An isoleucine on one of the target's helices offers a greasy, branched side chain to the CDR2 loop of a 125-residue nanobody. The target is an acyl carrier protein from a Bacteroidales bacterium, possibly just one domain of it.

Target sequence: MPLELTSQLMNIDDFITRIEEEFDDLTPGTLKPESIFREVFEWNSINALILIAMVKTEYDVAINAEDIASSKTVADIYRIIEERVS

Starting nanobody: DVQLVESGGGLVQPGGSLRLSCAASGRDFSELDMGWFRQAPGKAREFVVAIDSSGNTQDAVSLEGRFTISRDNAKNTVYLQINSLRPEDTAVYYCASIAPDDDDDDDDGVLKLYWGQGTLVTVSS

A model of the two together, with the target as the first chain:
Amino acid sequence: MPLELTSQLMNIDDFITRIEEEFDDLTPGTLKPESIFREVFEWNSINALILIAMVKTEYDVAINAEDIASSKTVADIYRIIEERVS
Amino acid sequence: DVQLVESGGGLVQPGGSLRLSCAASGRDFSELDMGWFRQAPGKAREFVVAIDSSGNTQDAVSLEGRFTISRDNAKNTVYLQINSLRPEDTAVYYCASIAPDDDDDDDDGVLKLYWGQGTLVTVSS
């Protein structure tokens, strides 16, 4: 996006909202920054594809399966994204 | 690396059907996970449906089962069947693939996301 939609507008609540929109079998409002990702999702290769694609398209950030595997909570993944945003 | 080429887009009337194709090359197709995404004008790209290398599929629940993915490993092609088309389905449809890492082609061990160039579907009376 060409406007001021980068780090000034980034917050974890927006990230959580996008996750709940992409994984639409989640009940909105139940995901928290401290939620353990693998307890919320059946973690499979399709869900990895969806997440990696969403992060790339929304934040222009590449994350990989190792980033996800090394992360425990939603906040852990968000921190990786936040560190890599240009 | 993986190259993806979509085809089959066009203008269709509401209630119609359309089948999109995505030809993959550059890697062993039978090992690839494949997905379809779409991007309507002025909106974020969104997940539509995917199929893994074993043939398991997952679709976005909000699309009400109108989108069906299939694969033909002999032709290195994945298909998207779109039924009961609605004006809100108007979008550029992208084929995507994520390849397993840890081979000679890419030394960093990173899963890579590949996109096609997209094919436009317009649903209009």
């Amino acid at each position: 996006m060409p406007l001021e939609l980068t780090s000034q507008l980034m917050n974890i609540d927006d990230f959580i909202t996008r996750i709940e929109e992409e994984f639409d079998d989640l009940t909105p409002g139940t995901l928290k920054p401290e939620s353990i990702f693998r307890e919320v999702f059946e973690w499979n290769s399709i869900n990895a594809l969806i997440l990696i694609a969403m992060v790339k398209t929304e934040y222009d950030v590449a994350i990989n399966a190792e980033d996800i595997a090394s992360s425990k909570t939603v906040a852990d993944i968000y921190r990786i994204i936040e560190e890599r945003v240009s | 690396d993986v190259q993806l080429v979509e085809s089959g887009g066009g203008l269709v009337q509401p209630g119609g059907s359309l089948r999109l194709s995505c030809a993959a090359s550059g890697r062993d197709f039978s090992e690839l996970d494949m997905g379809w995404f779409r991007q309507a004008p002025g909106k974020a790209r969104e997940f539509v449906v995917a199929i893994d290398s074993s043939g398991n599929t997952q679709d976005a629940v909000s699309l009400e089962g109108r989108f069906t993915i299939s694969r033909d490993n002999a032709k290195n092609t994945v298909y998207l069947q779109i039924n009961s088309l609605r004006p809100e389905d108007t979008a550029v449809y992208y084929c995507a693939s994520i390849a397993p890492d840890d081979d000679d082609d890419d030394d960093d061990g990173v899963l890579k996301l590949y996109w096609g160039q997209g094919t436009l579907v317009t649903v209009s009376s």

Residues are numbered sequentially along each chain, not by an antibody scheme. Every structure and outcome here is a computed view of the interface, with nothing measured at the bench.

That isoleucine is the target's I46. Nearby, the target's L49, I50, I52 and A53 form a hydrophobic stretch that meets the nanobody's framework and CDR3, while an acidic loop carries its D24 and D25. Each trial makes one substitution in the baseline, the best nanobody so far.

Q: What does D to N at position 33, in CDR1, do?

A: Predicted affinity stays about level. The binder's D33 hydrogen-bonds to the target's S45, whereas the neutral amide of N33 only grazes it. That bond seems to be worth little, and the baseline is unchanged.

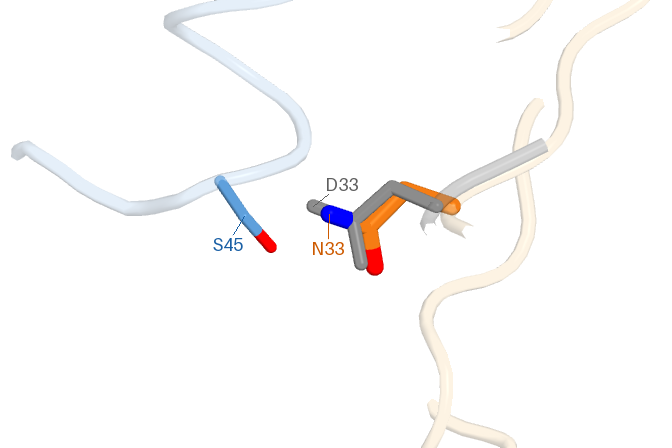
D to N at position 33 beside the target's S45, with the old side chain gray, the new one orange and target residues blue. Throughout, dashed lines are the polar contacts of just the one model drawn; the text follows the consensus of the predictions, so the two can differ.

Q: And D to F at position 33?

A: The design is predicted to bind far more weakly. A large ring replaces the small partner of the target's S45, and no reliable placement of the nanobody emerges. Crowding is a plausible cause, though there are no contacts to confirm it. D33 stays.

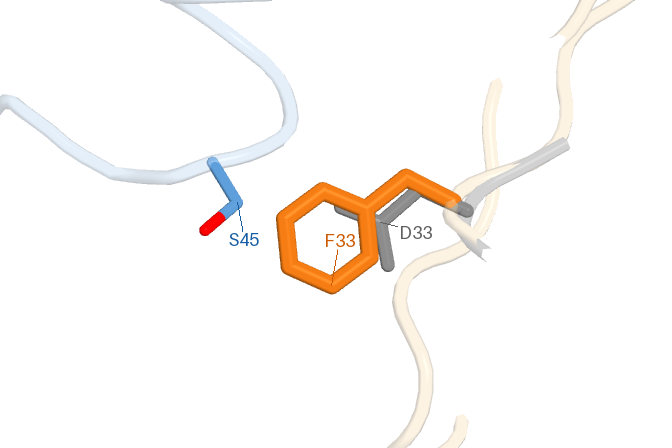
D to F at position 33, with the target's S45.

Q: How does L to D at position 113, in CDR3, fare?

A: It is expected to hurt. L113 rests on the target's I52, A53 and K56. D113 keeps I52, touches N64 and hydrogen-bonds to the backbone of A65, and the nanobody shifts. Its F37, A96 and I98 gain contacts, but its D52 and Q58 let go of the target's I46. A charge probably suits this greasy patch poorly, and the leucine stays.

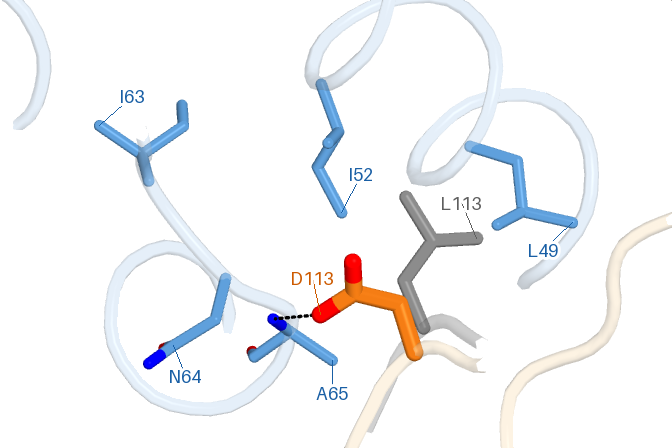
L to D at position 113, the old binder laid onto the new pose, with the target's L49, I52, I63, N64 and A65.

Q: What comes of I to T at position 51, in CDR2?

A: Predicted affinity rises, and T51 enters the baseline. Both side chains merely brush the target's I46, so the contacts do not explain the gain. The smaller residue might alter how the loop sits.

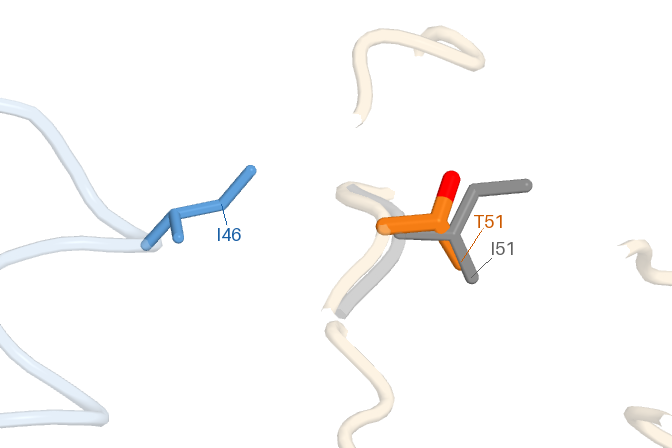
I to T at position 51, with the target's I46.

Q: What about L to F at position 113?

A: This is predicted to weaken binding. In the current baseline, L113 lies against the target's A53 and K56. F113 keeps A53 and reaches L49 and I52, but leaves K56. Since aspartate also loses K56, leucine's particular fit may matter beyond its hydrophobicity, and it is retained.

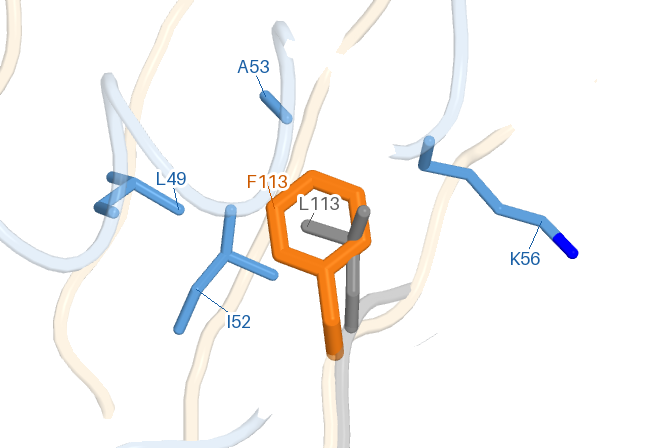
L to F at position 113, with the target's L49, I52, A53 and K56.

Q: What is the effect of L to H at position 111, in CDR3?

A: Predicted affinity falls. L111 sits against the target's A65, while the more polar H111 only skims N64 and A65. The binder's I98 also loses the target's I52. An aliphatic side chain seems the better partner for alanine's methyl group, and L111 stays.

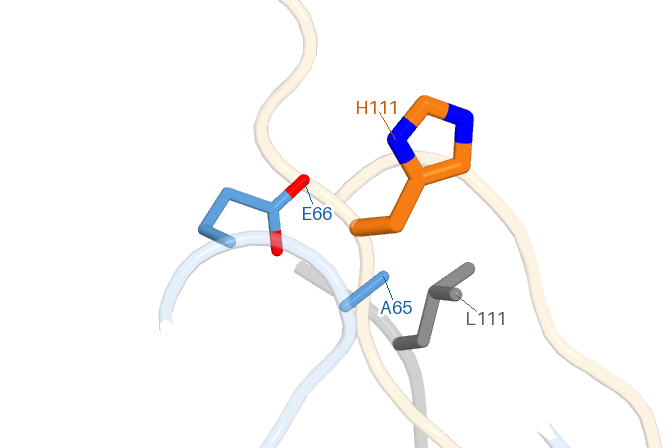
L to H at position 111, with the target's A65 and E66.

Q: How does A to P at position 50, in CDR2, turn out?

A: It is expected to hurt badly. A50 nestles against the target's I46, but with proline the complex has no dependable predicted arrangement. Proline restricts the backbone and lacks an amide hydrogen, so it may distort this stretch. It is discarded.

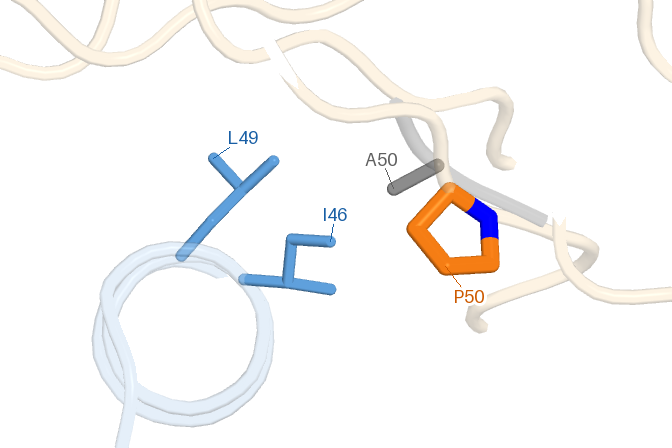
A to P at position 50, with the target's I46 and L49.

Q: And A to F at position 50?

A: Predicted affinity drops sharply. The nanobody takes a different pose, with F50 on the target's L49 instead of I46. The space beside I46 probably fits a methyl group but not a ring, and A50 remains.

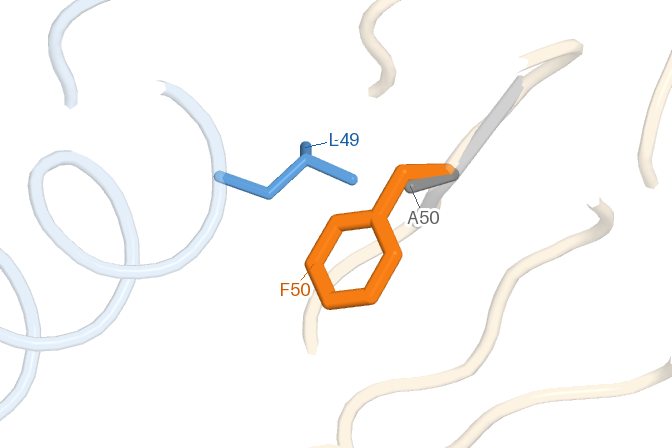
A to F at position 50, the old binder laid onto the new pose, with the target's L49.

Q: What follows from D to N at position 52, in CDR2?

A: The nanobody is predicted to bind more weakly. Both residues lean on the target's I46, and the binder's V61 even picks up contact with the target's D24. The contacts leave the loss unexplained, though the carboxylate may matter. D52 is kept.

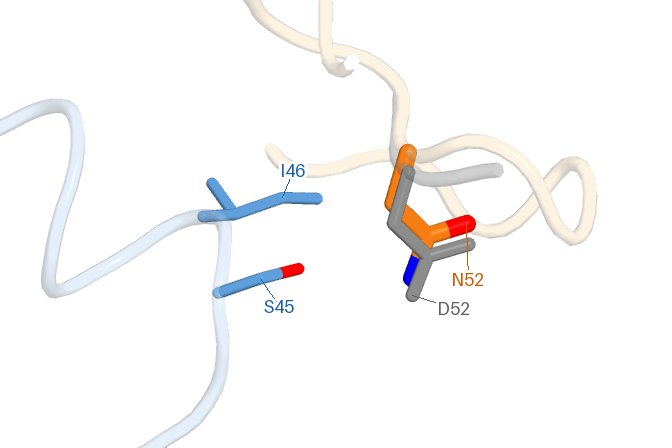
D to N at position 52, with the target's S45 and I46.

Q: What does D to W at position 33 do?

A: It is predicted to weaken binding greatly. The hydrogen bond to the target's S45 disappears, and W33 lies on L49, I52 and A53 in a different pose. Together with phenylalanine, this suggests that the original arrangement has no room for an aromatic ring here. The baseline stands.

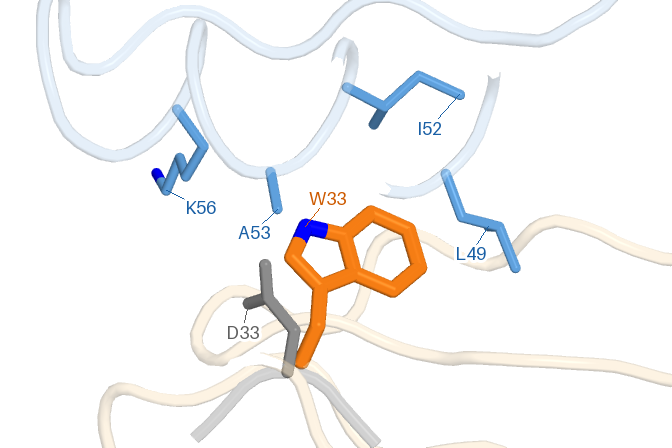
D to W at position 33, the old binder laid onto the new pose, with the target's L49, I52, A53 and K56.

Q: How does Q to K at position 58, in CDR2, fare?

A: The design is predicted to bind more tightly, and K58 is carried forward. Q58 touches the target's I46 and hydrogen-bonds to N47. Lysine does both, while also reaching I50 and forming a salt bridge with D25. The binder's V61 gains contact with the target's D24 too. Lysine seems to suit both surfaces, with a hydrocarbon stem for the isoleucines and a positive tip for the acidic loop.

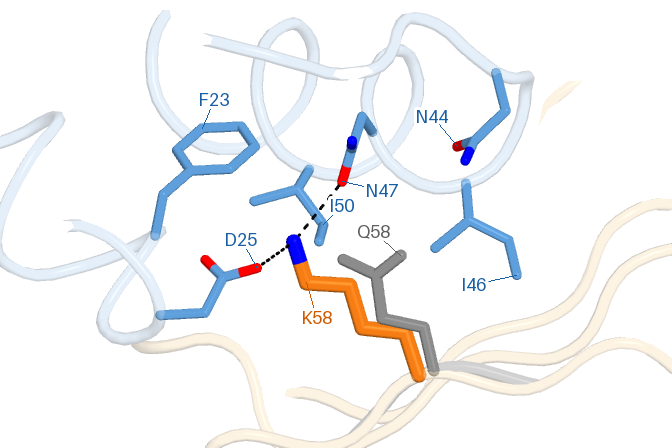
Q to K at position 58, with the target's D25, I46, N47 and I50.

Q: What about K to Y at position 58?

A: Predicted affinity falls steeply. Y58 holds on to the target's I46 but gives up D25, N47 and I50. A new contact between the binder's D33 and the target's I46 does not compensate. The rigid, uncharged ring apparently cannot follow lysine's path, so K58 stays.

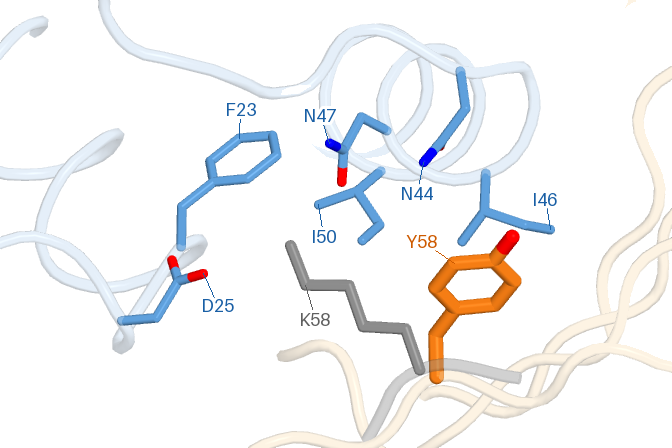
K to Y at position 58, with the target's D25, I46, N47 and I50.

Q: And K to I at position 58?

A: This is expected to hurt a great deal. Again only the contact with the target's I46 survives. Isoleucine has no polar group for N47 or D25, and hydrophobic contact alone seems insufficient. The baseline keeps lysine.

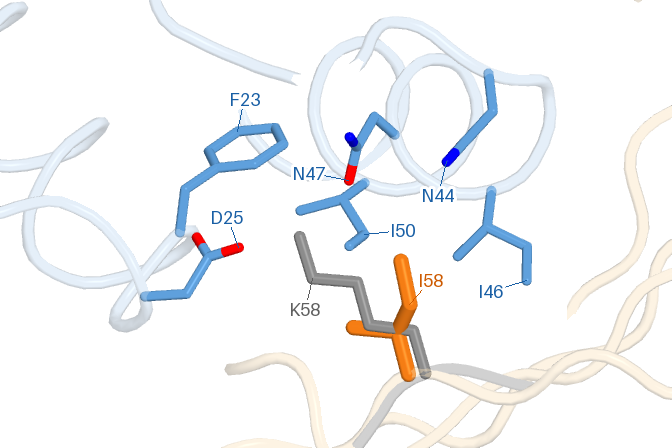
K to I at position 58, with the target's D25, I46, N47 and I50.

Q: What comes of T to D at position 57, in CDR2?

A: Predicted binding hardly moves. The binder's T57 and its replacement both sit at the fringe of the target's I46, which may be why an added charge matters so little. The substitution is not adopted.

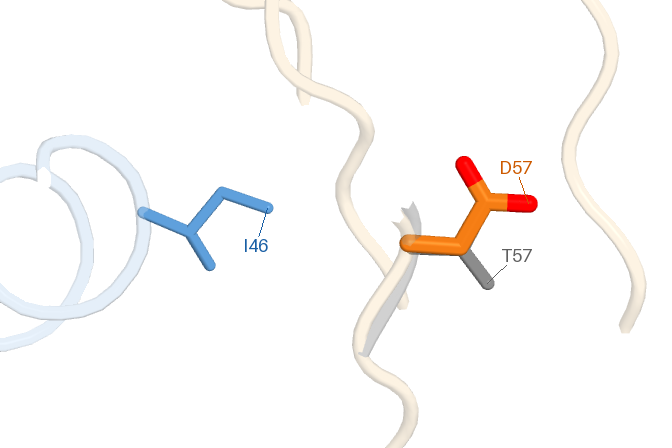
T to D at position 57, with the target's I46.

Q: How does K to N at position 58 turn out?

A: The nanobody is predicted to bind much more weakly. N58 touches the target's I46 but loses I50, the salt bridge to D25 and the hydrogen bond to N47. Glutamine, an amide one carbon longer, does reach N47, so length appears to count alongside charge. K58 remains.

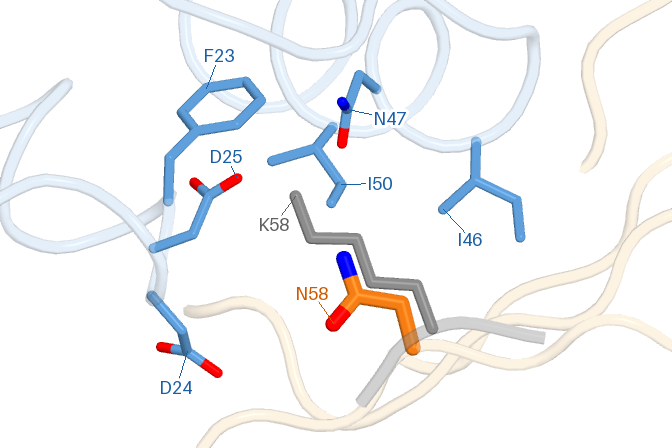
K to N at position 58, with the target's D25, I46, N47 and I50.

Q: What is the effect of D to L at position 52?

A: Predicted affinity takes a large fall. L52 meets the target's I46 just as aspartate does, so the contacts give no reason. Asparagine and leucine both remove the charge, and leucine removes the polarity too, which hints that the carboxylate supports the loop or its surroundings. D52 stays.

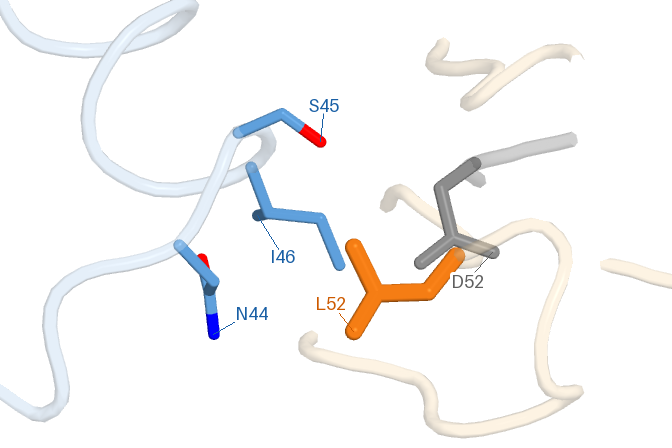
D to L at position 52, with the target's N44, S45 and I46.

Q: What follows from S to F at position 97, in CDR3?

A: It is expected to make little difference. S97 has no consistent contact with the target, and F97 only just reaches its L49. The binder's D33 gains contact with the target's S45 and a hydrogen bond to the backbone of I46, without a clear predicted benefit. The baseline keeps serine.

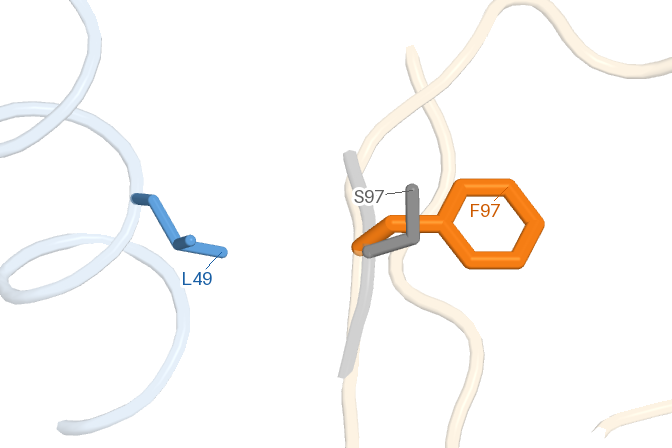
S to F at position 97, with the target's L49.

Q: What does T to A at position 51 do?

A: Predicted affinity is essentially unchanged, and T51 stays. Alanine, like threonine, scarcely meets the target's I46. The earlier gain may therefore owe more to removing isoleucine's bulk than to adding a hydroxyl group.

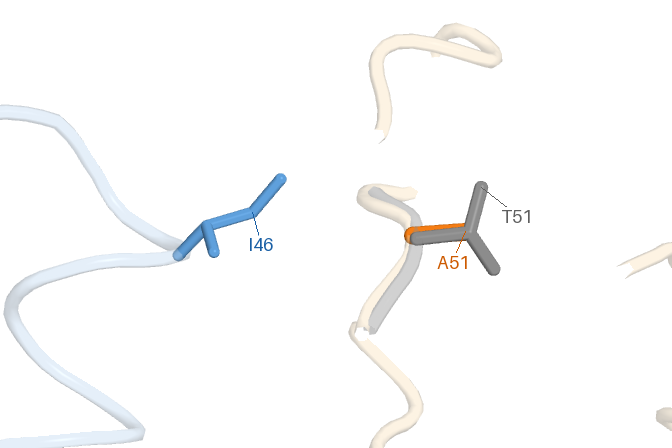
T to A at position 51, with the target's I46.

Q: How does D to V at position 33 fare?

A: It is predicted to strengthen binding, and V33 joins the baseline. The hydrogen bond to the target's S45 gives way to close contact with S45, I46 and L49. Valine seems compact enough to fit where the aromatic rings do not, while offering a nonpolar surface that aspartate and asparagine lack.

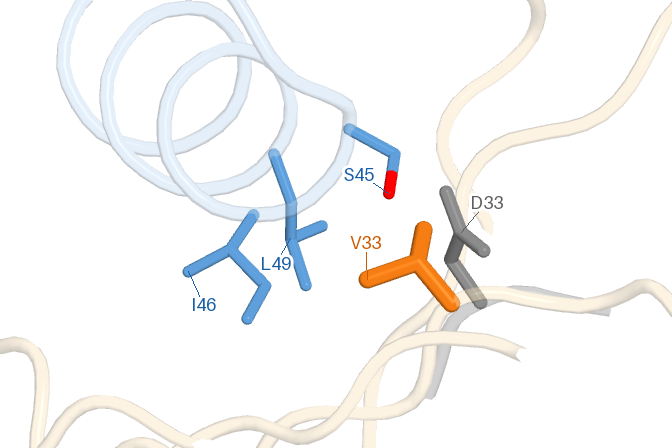
D to V at position 33, with the target's S45, I46 and L49.

The best design overall combines D to V at position 33, I to T at position 51 and Q to K at position 58. It is predicted to bind far more tightly than the starting nanobody, and its interface is modelled with confidence.

Final nanobody: DVQLVESGGGLVQPGGSLRLSCAASGRDFSELVMGWFRQAPGKAREFVVATDSSGNTKDAVSLEGRFTISRDNAKNTVYLQINSLRPEDTAVYYCASIAPDDDDDDDDGVLKLYWGQGTLVTVSS

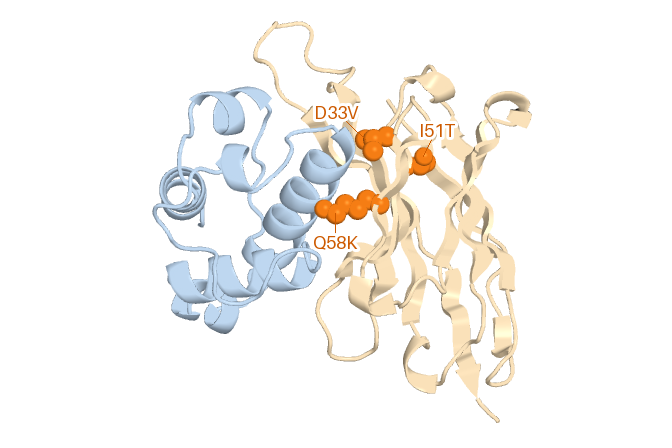
The whole final complex, with the target pale blue, the binder pale orange and the side chains that differ from the start as orange spheres.

For this target, the predictions favor a close fit around its I46 and L49, using a compact hydrophobic residue at binder position 33 and alanine at 50. They favor a long, positive side chain at 58, able to lie along the target's I46 and I50 and reach N47 and D25. Aspartate at 52 and a small residue at 51 are also preferred, for reasons the contacts do not reveal.

In CDR3, the predictions favor leucine at 111, against the target's A65, and at 113, against its A53 and K56. The binder's F37, F47, I98 and W115 also cover the hydrophobic stretch, and its V61 and S62 hydrogen-bond to the target's D24, though no trial varies them.

The substitutions to avoid, on these predictions, are aromatic rings at 33 or 50, proline at 50, neutral replacements at 52, and short or rigid uncharged side chains at 58. Histidine at 111 and aspartate or phenylalanine at 113 are likewise expected to hurt.